The target was ferrous iron transport protein A from Flavobacteriaceae: MLLSALKKGEKSRIVSIDTNCTNEVYQRFLDLGFVPGALVELQNISPLGDPMAFMIHNTLISLRKIDADKIIVENGKEETSC

The starting binder was an antibody Fv: VH: QVQLQESGPGLVKPSETLSLTCTVSGFSVSSYSLHWVRQAPGKGLEWLGVIRRDGTTNYNTPFTSRLTISVDTSKNQFSLKLSSVTAADTAVYYCARQYEGTIAHWGQGTLVTVSS VL: EIVLTQSPDFQSVTPKEKVTITCRASQSVLYELHWYQQKPDQSPKLLIKHVKILESGIPSRFSGSGSGTDFTLTINSLEAEDAATYYCQQNMGNIYTFGQGTKLEIK

Predicted complex (target, then binder):
């Protein structure tokens, strides 16, 4: 399940960062606190659906949807079978 | 239920092309990255390659000239072709699905023997 | 090319002992290090993903640790059913490699 698929008020745990990111971008997400096992909650989303505000490590982090699309969280419905 | 099953000839002659098919159920082949991994008898695991959701592939370096991985969405299958085989290609071949960033769901494997 | 070197290659162990298997990467793999168990005549089974996250259904006696280049799989109080070969695996740069494997046998 992508981080960008959380609904307002939903919580999950970070699983991984998309390895299609460069090592620099991957490390930048880690530095923001998006490390495997961390708890995350979508607290707010702008009326346009972008940006999204996440609570992680007691810090509010704002991500654009395109950046949140690069982070995987638990409950593993990244793809659905028809 | 997620299931993957390898099928194909168990015996292939040297210099010919090894061809295997993975038939899946419980998911669409177009929705996940899909892997082939092999294991020679008594040896370790060797990653062969991946085909991604967008149809792009990435192959392990020794196989770049011999390996083709492809998808058939109408049959919900993906396949492996390895050309110019030798006895060193004798192995159990596994197909697998990537899930949550890892190679998580595996077929049972099929032994392919390369012999005259 | 990223090479994973496991240690030891083989270990004969007694039930209830703590077992430690190491995996060293030739360069940093960040959090893209995973552990698999393979019993004889079976497919590999994912145990631990992203260094330390236990896969669903895996007993809590298994744990993973480490960072960057040095990683450890720990089995806290070995059980007879844990006799298997264990592999680490990395996928930085979307190239997947496995360690050479560590075989555990029960005395």
């Amino acid at each position: 399940m992508l981080l960008s698929a959380l609904k307002k008020g939903e919580k999950s745990r970070i699983v991984s960062i998309d390895t299609n990111c460069t090592n620099e971008v991957y490390q930048r997400f880690l530095d923001l606190g998006f490390v495997p096992g961390a708890l995350v909650e979508l607290q707010n989303i702008s009326p346009l659906g972008d940006p999204m505000a996440f609570m992680i490590h007691n810090t509010l982090i704002s991500l654009r949807k395109i950046d949140a699309d690069k982070i995987i969280v638990e409950n593993g419905k990244e793809e659905t079978s028809c | 239920q997620v299931q993957l099953q390898e099928s194909g000839p168990g015996l292939v002659k040297p210099s010919e092309t090894l061809s295997l098919t993975c038939t899946v159920s419980g998911f669409s082949v177009s929705s996940y990255s899909l892997h082939w991994v092999r294991q020679a008898p008594g040896k370790g695991l060797e990653w062969l390659g991946v085909i991604r959701r967008d149809g792009t592939t990435n192959y392990n370096t020794p196989f770049t000239s011999r390996l083709t991985i492809s998808v058939d969405t109408s049959k919900n299958q993906f396949s492996l072709k390895l050309s110019s085989v030798t006895a060193a290609d004798t192995a159990v071949y596994y197909c697998a699905r990537q899930y949550e960033g890892t190679i998580a769901h595996w077929g049972q494997g099929t032994l392919v023997t390369v012999s005259s | 090319e990223i090479v994973l070197t496991q240690s030891p290659d083989f270990q004969s162990v007694t039930p209830k002992e703590k077992v430690t298997i190491t995996c060293r990467a030739s360069q940093s793999v960040l959090y893209e290090l995973h552990w698999y168990q393979q019993k004889p005549d079976q497919s590999p089974k994912l145990l631990i993903k992203h260094v330390k996250i236990l896969e669903s259904g895996i007993p809590s006696r298994f744990s993973g640790s480490g960072s960057g280049t040095d990683f450890t799989l720990t089995i806290n109080s070995l059980e007879a059913e844990d006799a298997a070969t264990y592999y680490c695996q990395q996928n930085m740069g979307n190239i997947y490699t496995f360690g050479q494997g560590t075989k555990l046998e029960i005395k």

The site combined a target strand carrying Val15 and Ser16, a helix carrying Asn23, Tyr26 and Leu30, and loops around Thr19 and Pro36. VL made most of the initial contacts, while VH reached target Val15, Glu78 and Glu79. Residues are numbered sequentially along each chain. All structures and binding changes were computed, and none was checked by experiment.

## Trial 1: VH 33 and VL 32

Bearing VH serine 33 to asparagine and VL glutamate 32 to arginine, the antibody was predicted to bind far less strongly than the starting design. VH Ser33 had made no steady contact, whereas VL Glu32 had rested against target Thr19 and hydrogen-bonded to Tyr26. The variant could not be placed reliably, so contacts offered no explanation.

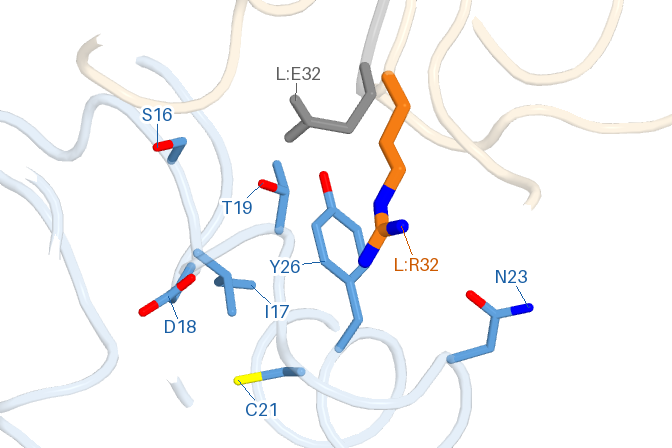
VL glutamate 32 (gray) to arginine (orange), with target residues including Thr19 and Tyr26 in blue. In every panel, a dashed line is a polar contact in that particular model; the discussion ignores those that don't recur across predictions.

## Trial 2: VH 53 and VL 31

Our model estimated that VH arginine 53 to glycine with VL tyrosine 31 to lysine greatly diminished binding. VH Arg53 had formed a salt bridge with target Glu79, and VL Tyr31 had covered target Leu30 and Pro36. No dependable complex emerged, and losing either the charge pair or the ring could have been responsible.

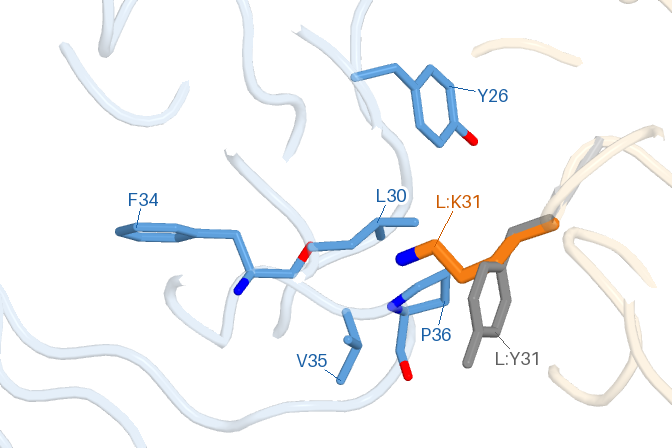
VL tyrosine 31 to lysine, laid onto the earlier pose beside target Tyr26, Leu30 and Pro36.

## Trial 3: VL 32

In the calculations, VL glutamate 32 to arginine alone appeared neutral. Arginine still touched target Tyr26 but hydrogen-bonded to the Thr19 backbone instead. The antibody shifted, gaining contacts with target Ser16, Asn23 and Pro36, while VL Asn94 lost its hydrogen bonds and VH Glu100 left target Val15. These changes plausibly cancelled out, and the starting design remained the current lead. The result also implicated VH Asn33, alone or in combination, in trial 1.

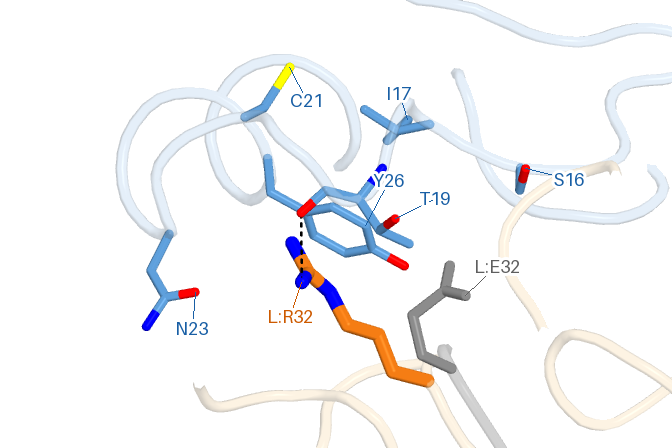
VL glutamate 32 to arginine, near target Ser16, Thr19 and Tyr26.

## Trial 4: VH 100

After VH glutamate 100 to leucine, the antibody was expected to hold the target more loosely than the current lead did. Glutamate had lain against target Val15 and made a backbone hydrogen bond with Glu78. Leucine might seem a natural partner for valine, but it yielded no trustworthy pose, perhaps because this position needed a polar tip.

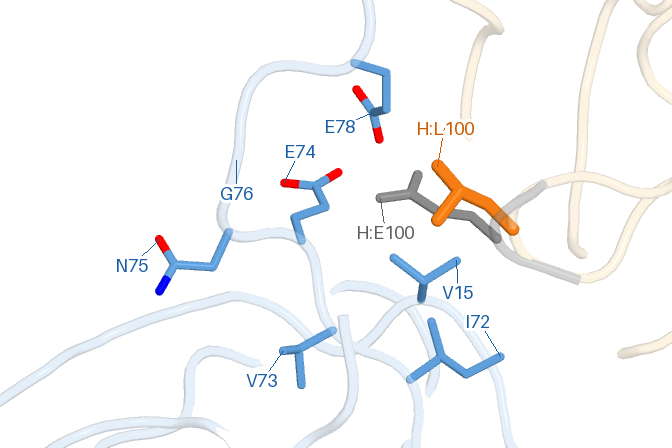
VH glutamate 100 to leucine, near target Val15, Ile72 and Glu78.

## Trial 5: VH 101 and VL 32

Carrying VH glycine 101 to alanine and VL glutamate 32 to arginine, the antibody was predicted to bind more strongly. Glycine had grazed target Ser16 and Glu78; alanine brushed Ser16, Ile17, Thr19 and Ile72. VL Arg32 leaned on target Tyr26 without glutamate's hydrogen bond. VL Asn94 again lost its bonds, but new ones joined VH Gln98 to target Thr19 and VL His50 to target Ser16, and VL Met92 met target Asn23.

Since arginine alone had been neutral, alanine probably made the difference, by itself or in partnership. Its methyl group may have steadied the loop. This variant became the current lead.

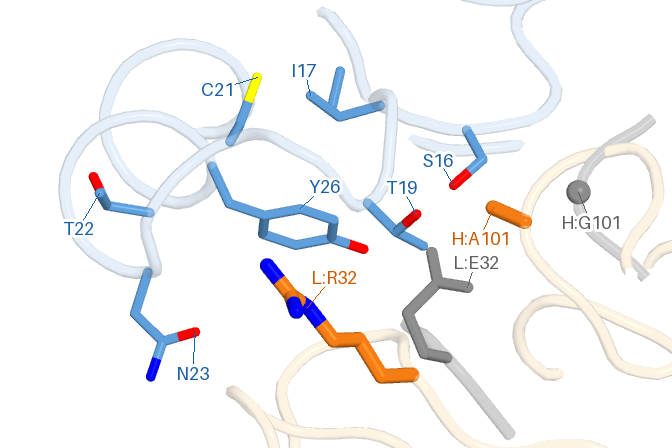
VL glutamate 32 to arginine and VH glycine 101 to alanine, near target Ser16, Thr19 and Tyr26.

## Trial 6: VH 100 and VL 53

The model estimated that VH glutamate 100 to tyrosine with VL isoleucine 53 to valine sharply reduced binding. Both original residues had touched target Val15, and the isoleucine also met Pro36. A bulky ring might have crowded this patch, or the shorter valine left a gap, but no reliable structure was obtained to distinguish these ideas.

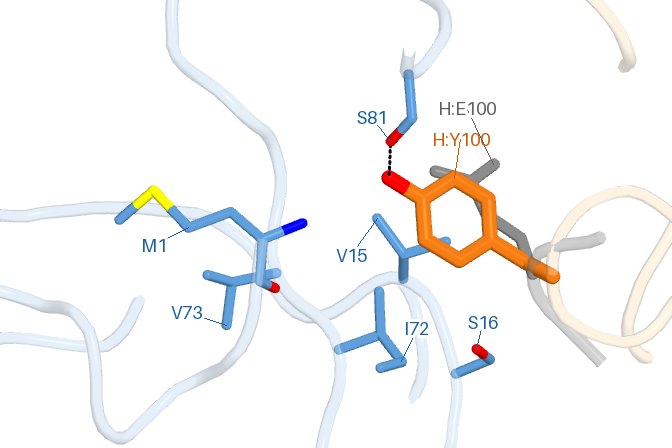
VH glutamate 100 to tyrosine, near target Val15, Ser16 and Ile72.

## Trial 7: VL 92

As computed, VL methionine 92 to leucine appeared to boost binding greatly. Methionine had contacted only target Asn23. Leucine kept that contact, added a backbone hydrogen bond there and reached Tyr26. Branched and less flexible, it probably fitted the helix more snugly. Elsewhere, VL Arg32 bonded to target Ser16 and VL Lys52 met target Pro36, although VL Ile53 left target Val15. The replacement was carried forward.

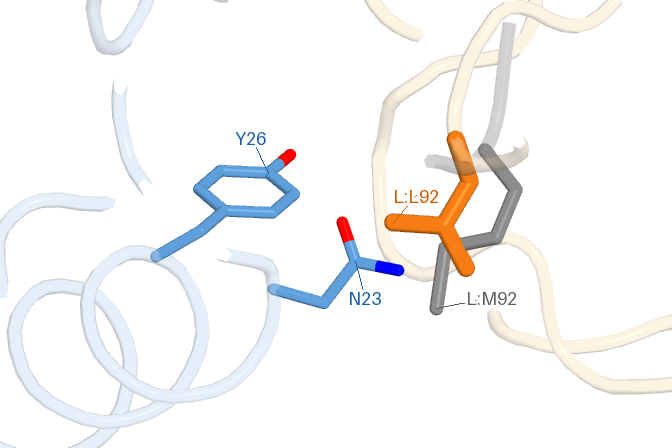
VL methionine 92 to leucine, beside target Asn23 and Tyr26.

## Trial 8: VL 50

After VL histidine 50 to tryptophan, the modelled hold on the target was far looser than that of the current lead. Histidine had nestled among target Val15, Ser16 and Pro36, hydrogen-bonding to the serine. The variant found no convincing pose, possibly because the larger ring could neither fit nor preserve that bond.

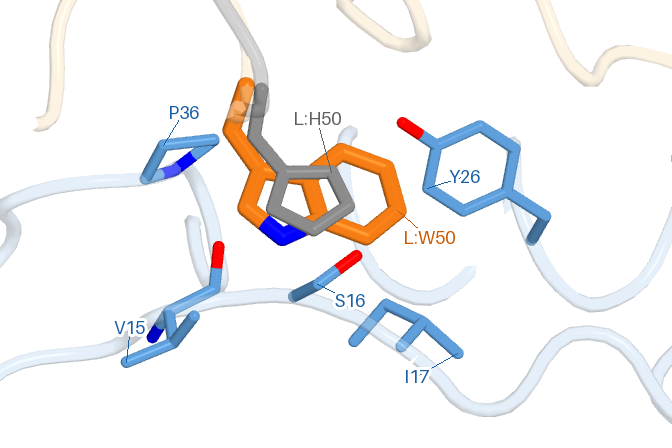
VL histidine 50 to tryptophan, laid onto the earlier pose beside target Val15, Ser16 and Pro36.

## Trial 9: VH 101 and VL 53

With VH alanine 101 to glycine and VL isoleucine 53 to asparagine, the antibody was predicted to bind much less strongly. The pair removed the methyl group near target Ile17 and Thr19 and put a polar amide where isoleucine had met target Pro36. Either could have hurt, and the variant's placement was too uncertain to say more.

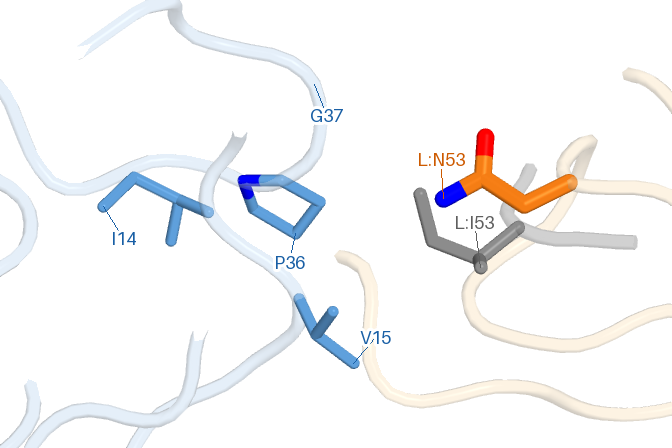
VL isoleucine 53 to asparagine, near target Val15, Pro36 and Gly37.

## Trial 10: VH 98

Our model indicated that VH glutamine 98 to glutamate improved binding. Both residues hydrogen-bonded to target Thr19, but a charged carboxylate may have been the stronger acceptor at nearly the same size. VL Ile53 also regained contact with target Val15. This variant became the current lead.

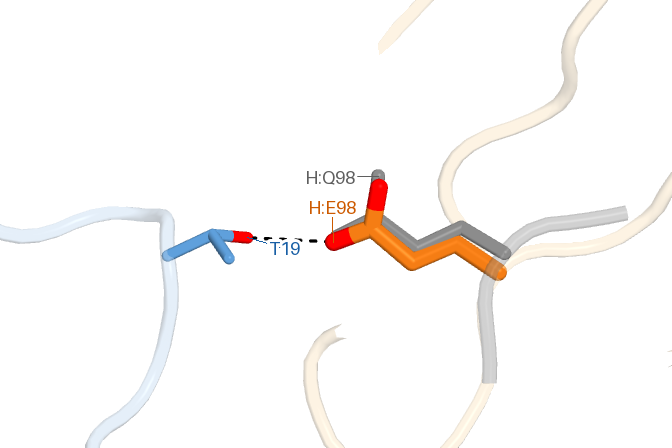
VH glutamine 98 to glutamate, beside target Thr19.

## Trial 11: VL 53

According to the prediction, VL isoleucine 53 to methionine seemed neutral. Methionine preserved the contacts with target Val15 and Pro36 and extended to Gly37, while VL Lys52 stopped packing against target Pro36. The patch apparently accepted either hydrophobic side chain, and isoleucine stayed.

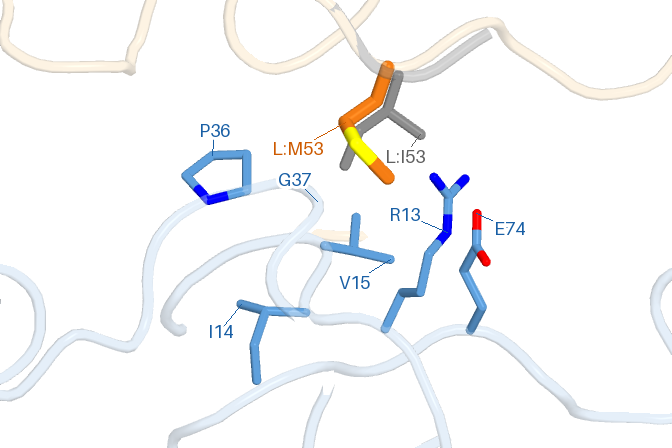
VL isoleucine 53 to methionine, near target Val15, Pro36 and Gly37.

## Trial 12: VL 32 and VL 52

After VL arginine 32 to threonine and VL lysine 52 to phenylalanine, the antibody was expected to hold on far more loosely than the current lead. Arginine had by now hydrogen-bonded to target Ser16 and the backbone of Ile17 and Asp18, while lying against Thr19 and Tyr26. Threonine kept only the Tyr26 contact. Lysine had bonded to the backbone of target Pro36, a residue that phenylalanine merely skimmed. VL Leu30 and Tyr31 lost contacts too. Losing long hydrogen-bond donors was a likely cause, though their shares could not be separated.

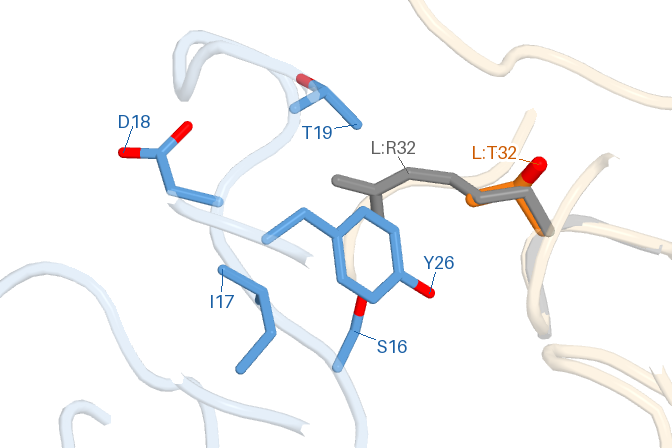
VL arginine 32 to threonine, near target Ser16, Ile17, Asp18, Thr19 and Tyr26.

## Trial 13: VH 100

Bearing VH glutamate 100 to glutamine, the antibody bound with about the same predicted strength. Both side chains rested on target Val15 and Ile72, and glutamine added a backbone hydrogen bond with Glu79. Set beside the earlier leucine result, this suggested that shape and polarity mattered more than charge. Glutamate was retained.

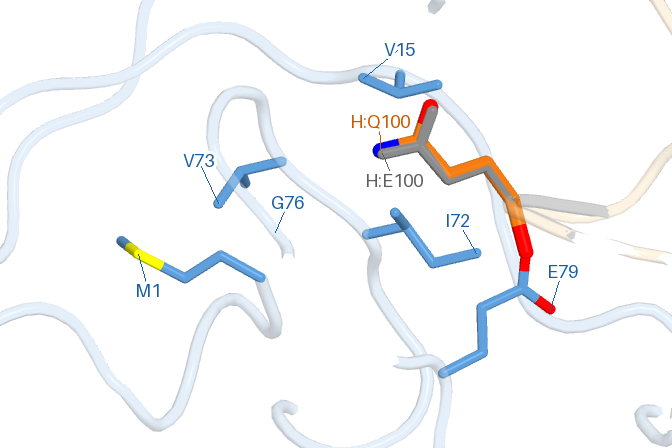
VH glutamate 100 to glutamine, near target Val15, Ile72 and Glu79.

## Trial 14: VL 31

The model estimated that VL tyrosine 31 to arginine diminished binding. The backbone hydrogen bond with target Tyr26 and the contact with Pro36 survived, but packing against target Leu30 and Val35 disappeared. VL Arg32 also lost its bond to target Ser16, and VL Lys52 its packing against target Pro36. A flexible, charged side chain probably covered this nonpolar surface poorly.

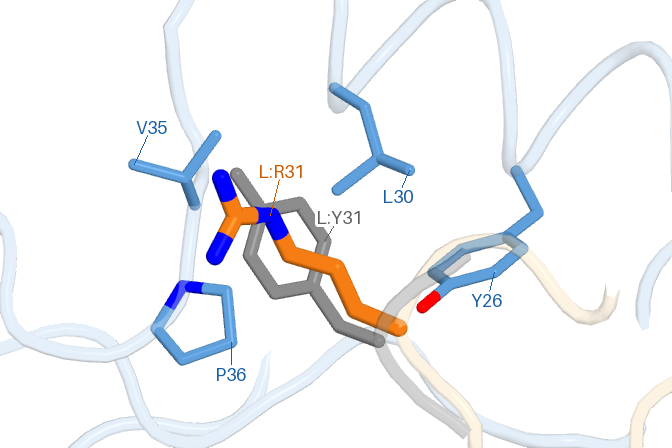
VL tyrosine 31 to arginine, near target Tyr26, Leu30, Val35 and Pro36.

## Trial 15: VL 31

In the calculations, VL tyrosine 31 to histidine appeared to compromise binding. Histidine maintained the backbone bond with target Tyr26 and touched target Leu30 and Pro36, but missed Val35. VL Lys52 again lost its packing against target Pro36. The smaller, more polar ring seemed unable to span the patch.

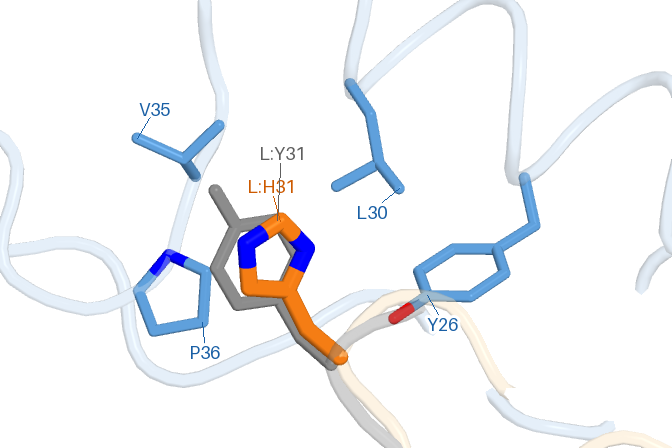
VL tyrosine 31 to histidine, near target Tyr26, Leu30, Val35 and Pro36.

## Trial 16: VL 30

After VL leucine 30 to glycine, the antibody was predicted to hold on about as tightly as the current lead. Leucine had lain across target Tyr26, Gln27 and Leu30, whereas glycine only grazed that helix. A new backbone hydrogen bond between VL Gly93 and target Asn23 may have compensated. Leucine was kept.

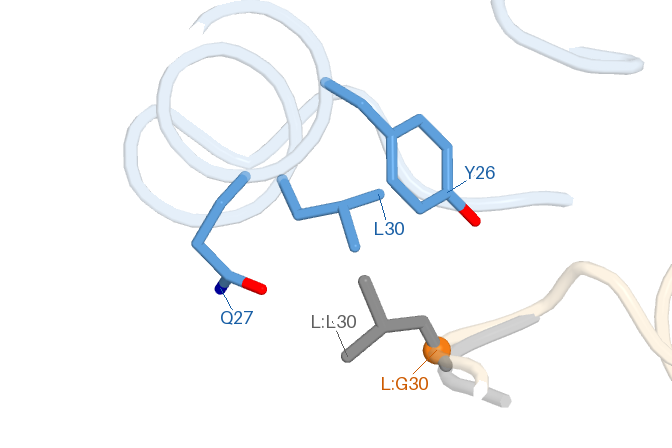
VL leucine 30 to glycine, near target Tyr26, Gln27 and Leu30.

## The final design and its lessons

The best design came from trial 10 and was predicted to bind far better than the start. It combined VH glutamine 98 to glutamate, VH glycine 101 to alanine, VL glutamate 32 to arginine and VL methionine 92 to leucine.

Its sequence was: VH: QVQLQESGPGLVKPSETLSLTCTVSGFSVSSYSLHWVRQAPGKGLEWLGVIRRDGTTNYNTPFTSRLTISVDTSKNQFSLKLSSVTAADTAVYYCAREYEATIAHWGQGTLVTVSS VL: EIVLTQSPDFQSVTPKEKVTITCRASQSVLYRLHWYQQKPDQSPKLLIKHVKILESGIPSRFSGSGSGTDFTLTINSLEAEDAATYYCQQNLGNIYTFGQGTKLEIK

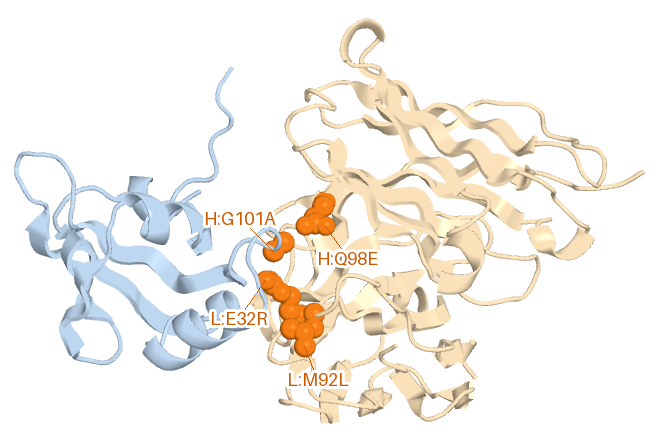
The final complex, with the target pale blue, the antibody pale orange and side chains that differ from the start as orange spheres.

Along target Ser16 to Thr19, the predictions favored polar partners: arginine at VL 32, histidine at VL 50 and glutamate at VH 98, with alanine nearby at VH 101. VH Arg53 completed this group through a salt bridge with target Asp18.

Around that stretch they favored close packing, with leucine at VL 92 against target Asn23 and Tyr26, and tyrosine at VL 31 across target Leu30, Val35 and Pro36. Isoleucine or methionine at VL 53 suited target Val15 and Pro36, while VL Lys52 bonded to the proline's backbone. VH 100 accepted glutamate or glutamine, and the side chain at VL 30 seemed dispensable.

The predictions argued against tryptophan at VL 50, arginine or histidine at VL 31, and leucine at VH 100. On the weaker evidence of paired replacements, they also discouraged asparagine at VH 33, a smaller or polar residue at VL 53, and giving up the long basic side chains at VH 53, VL 32 and VL 52.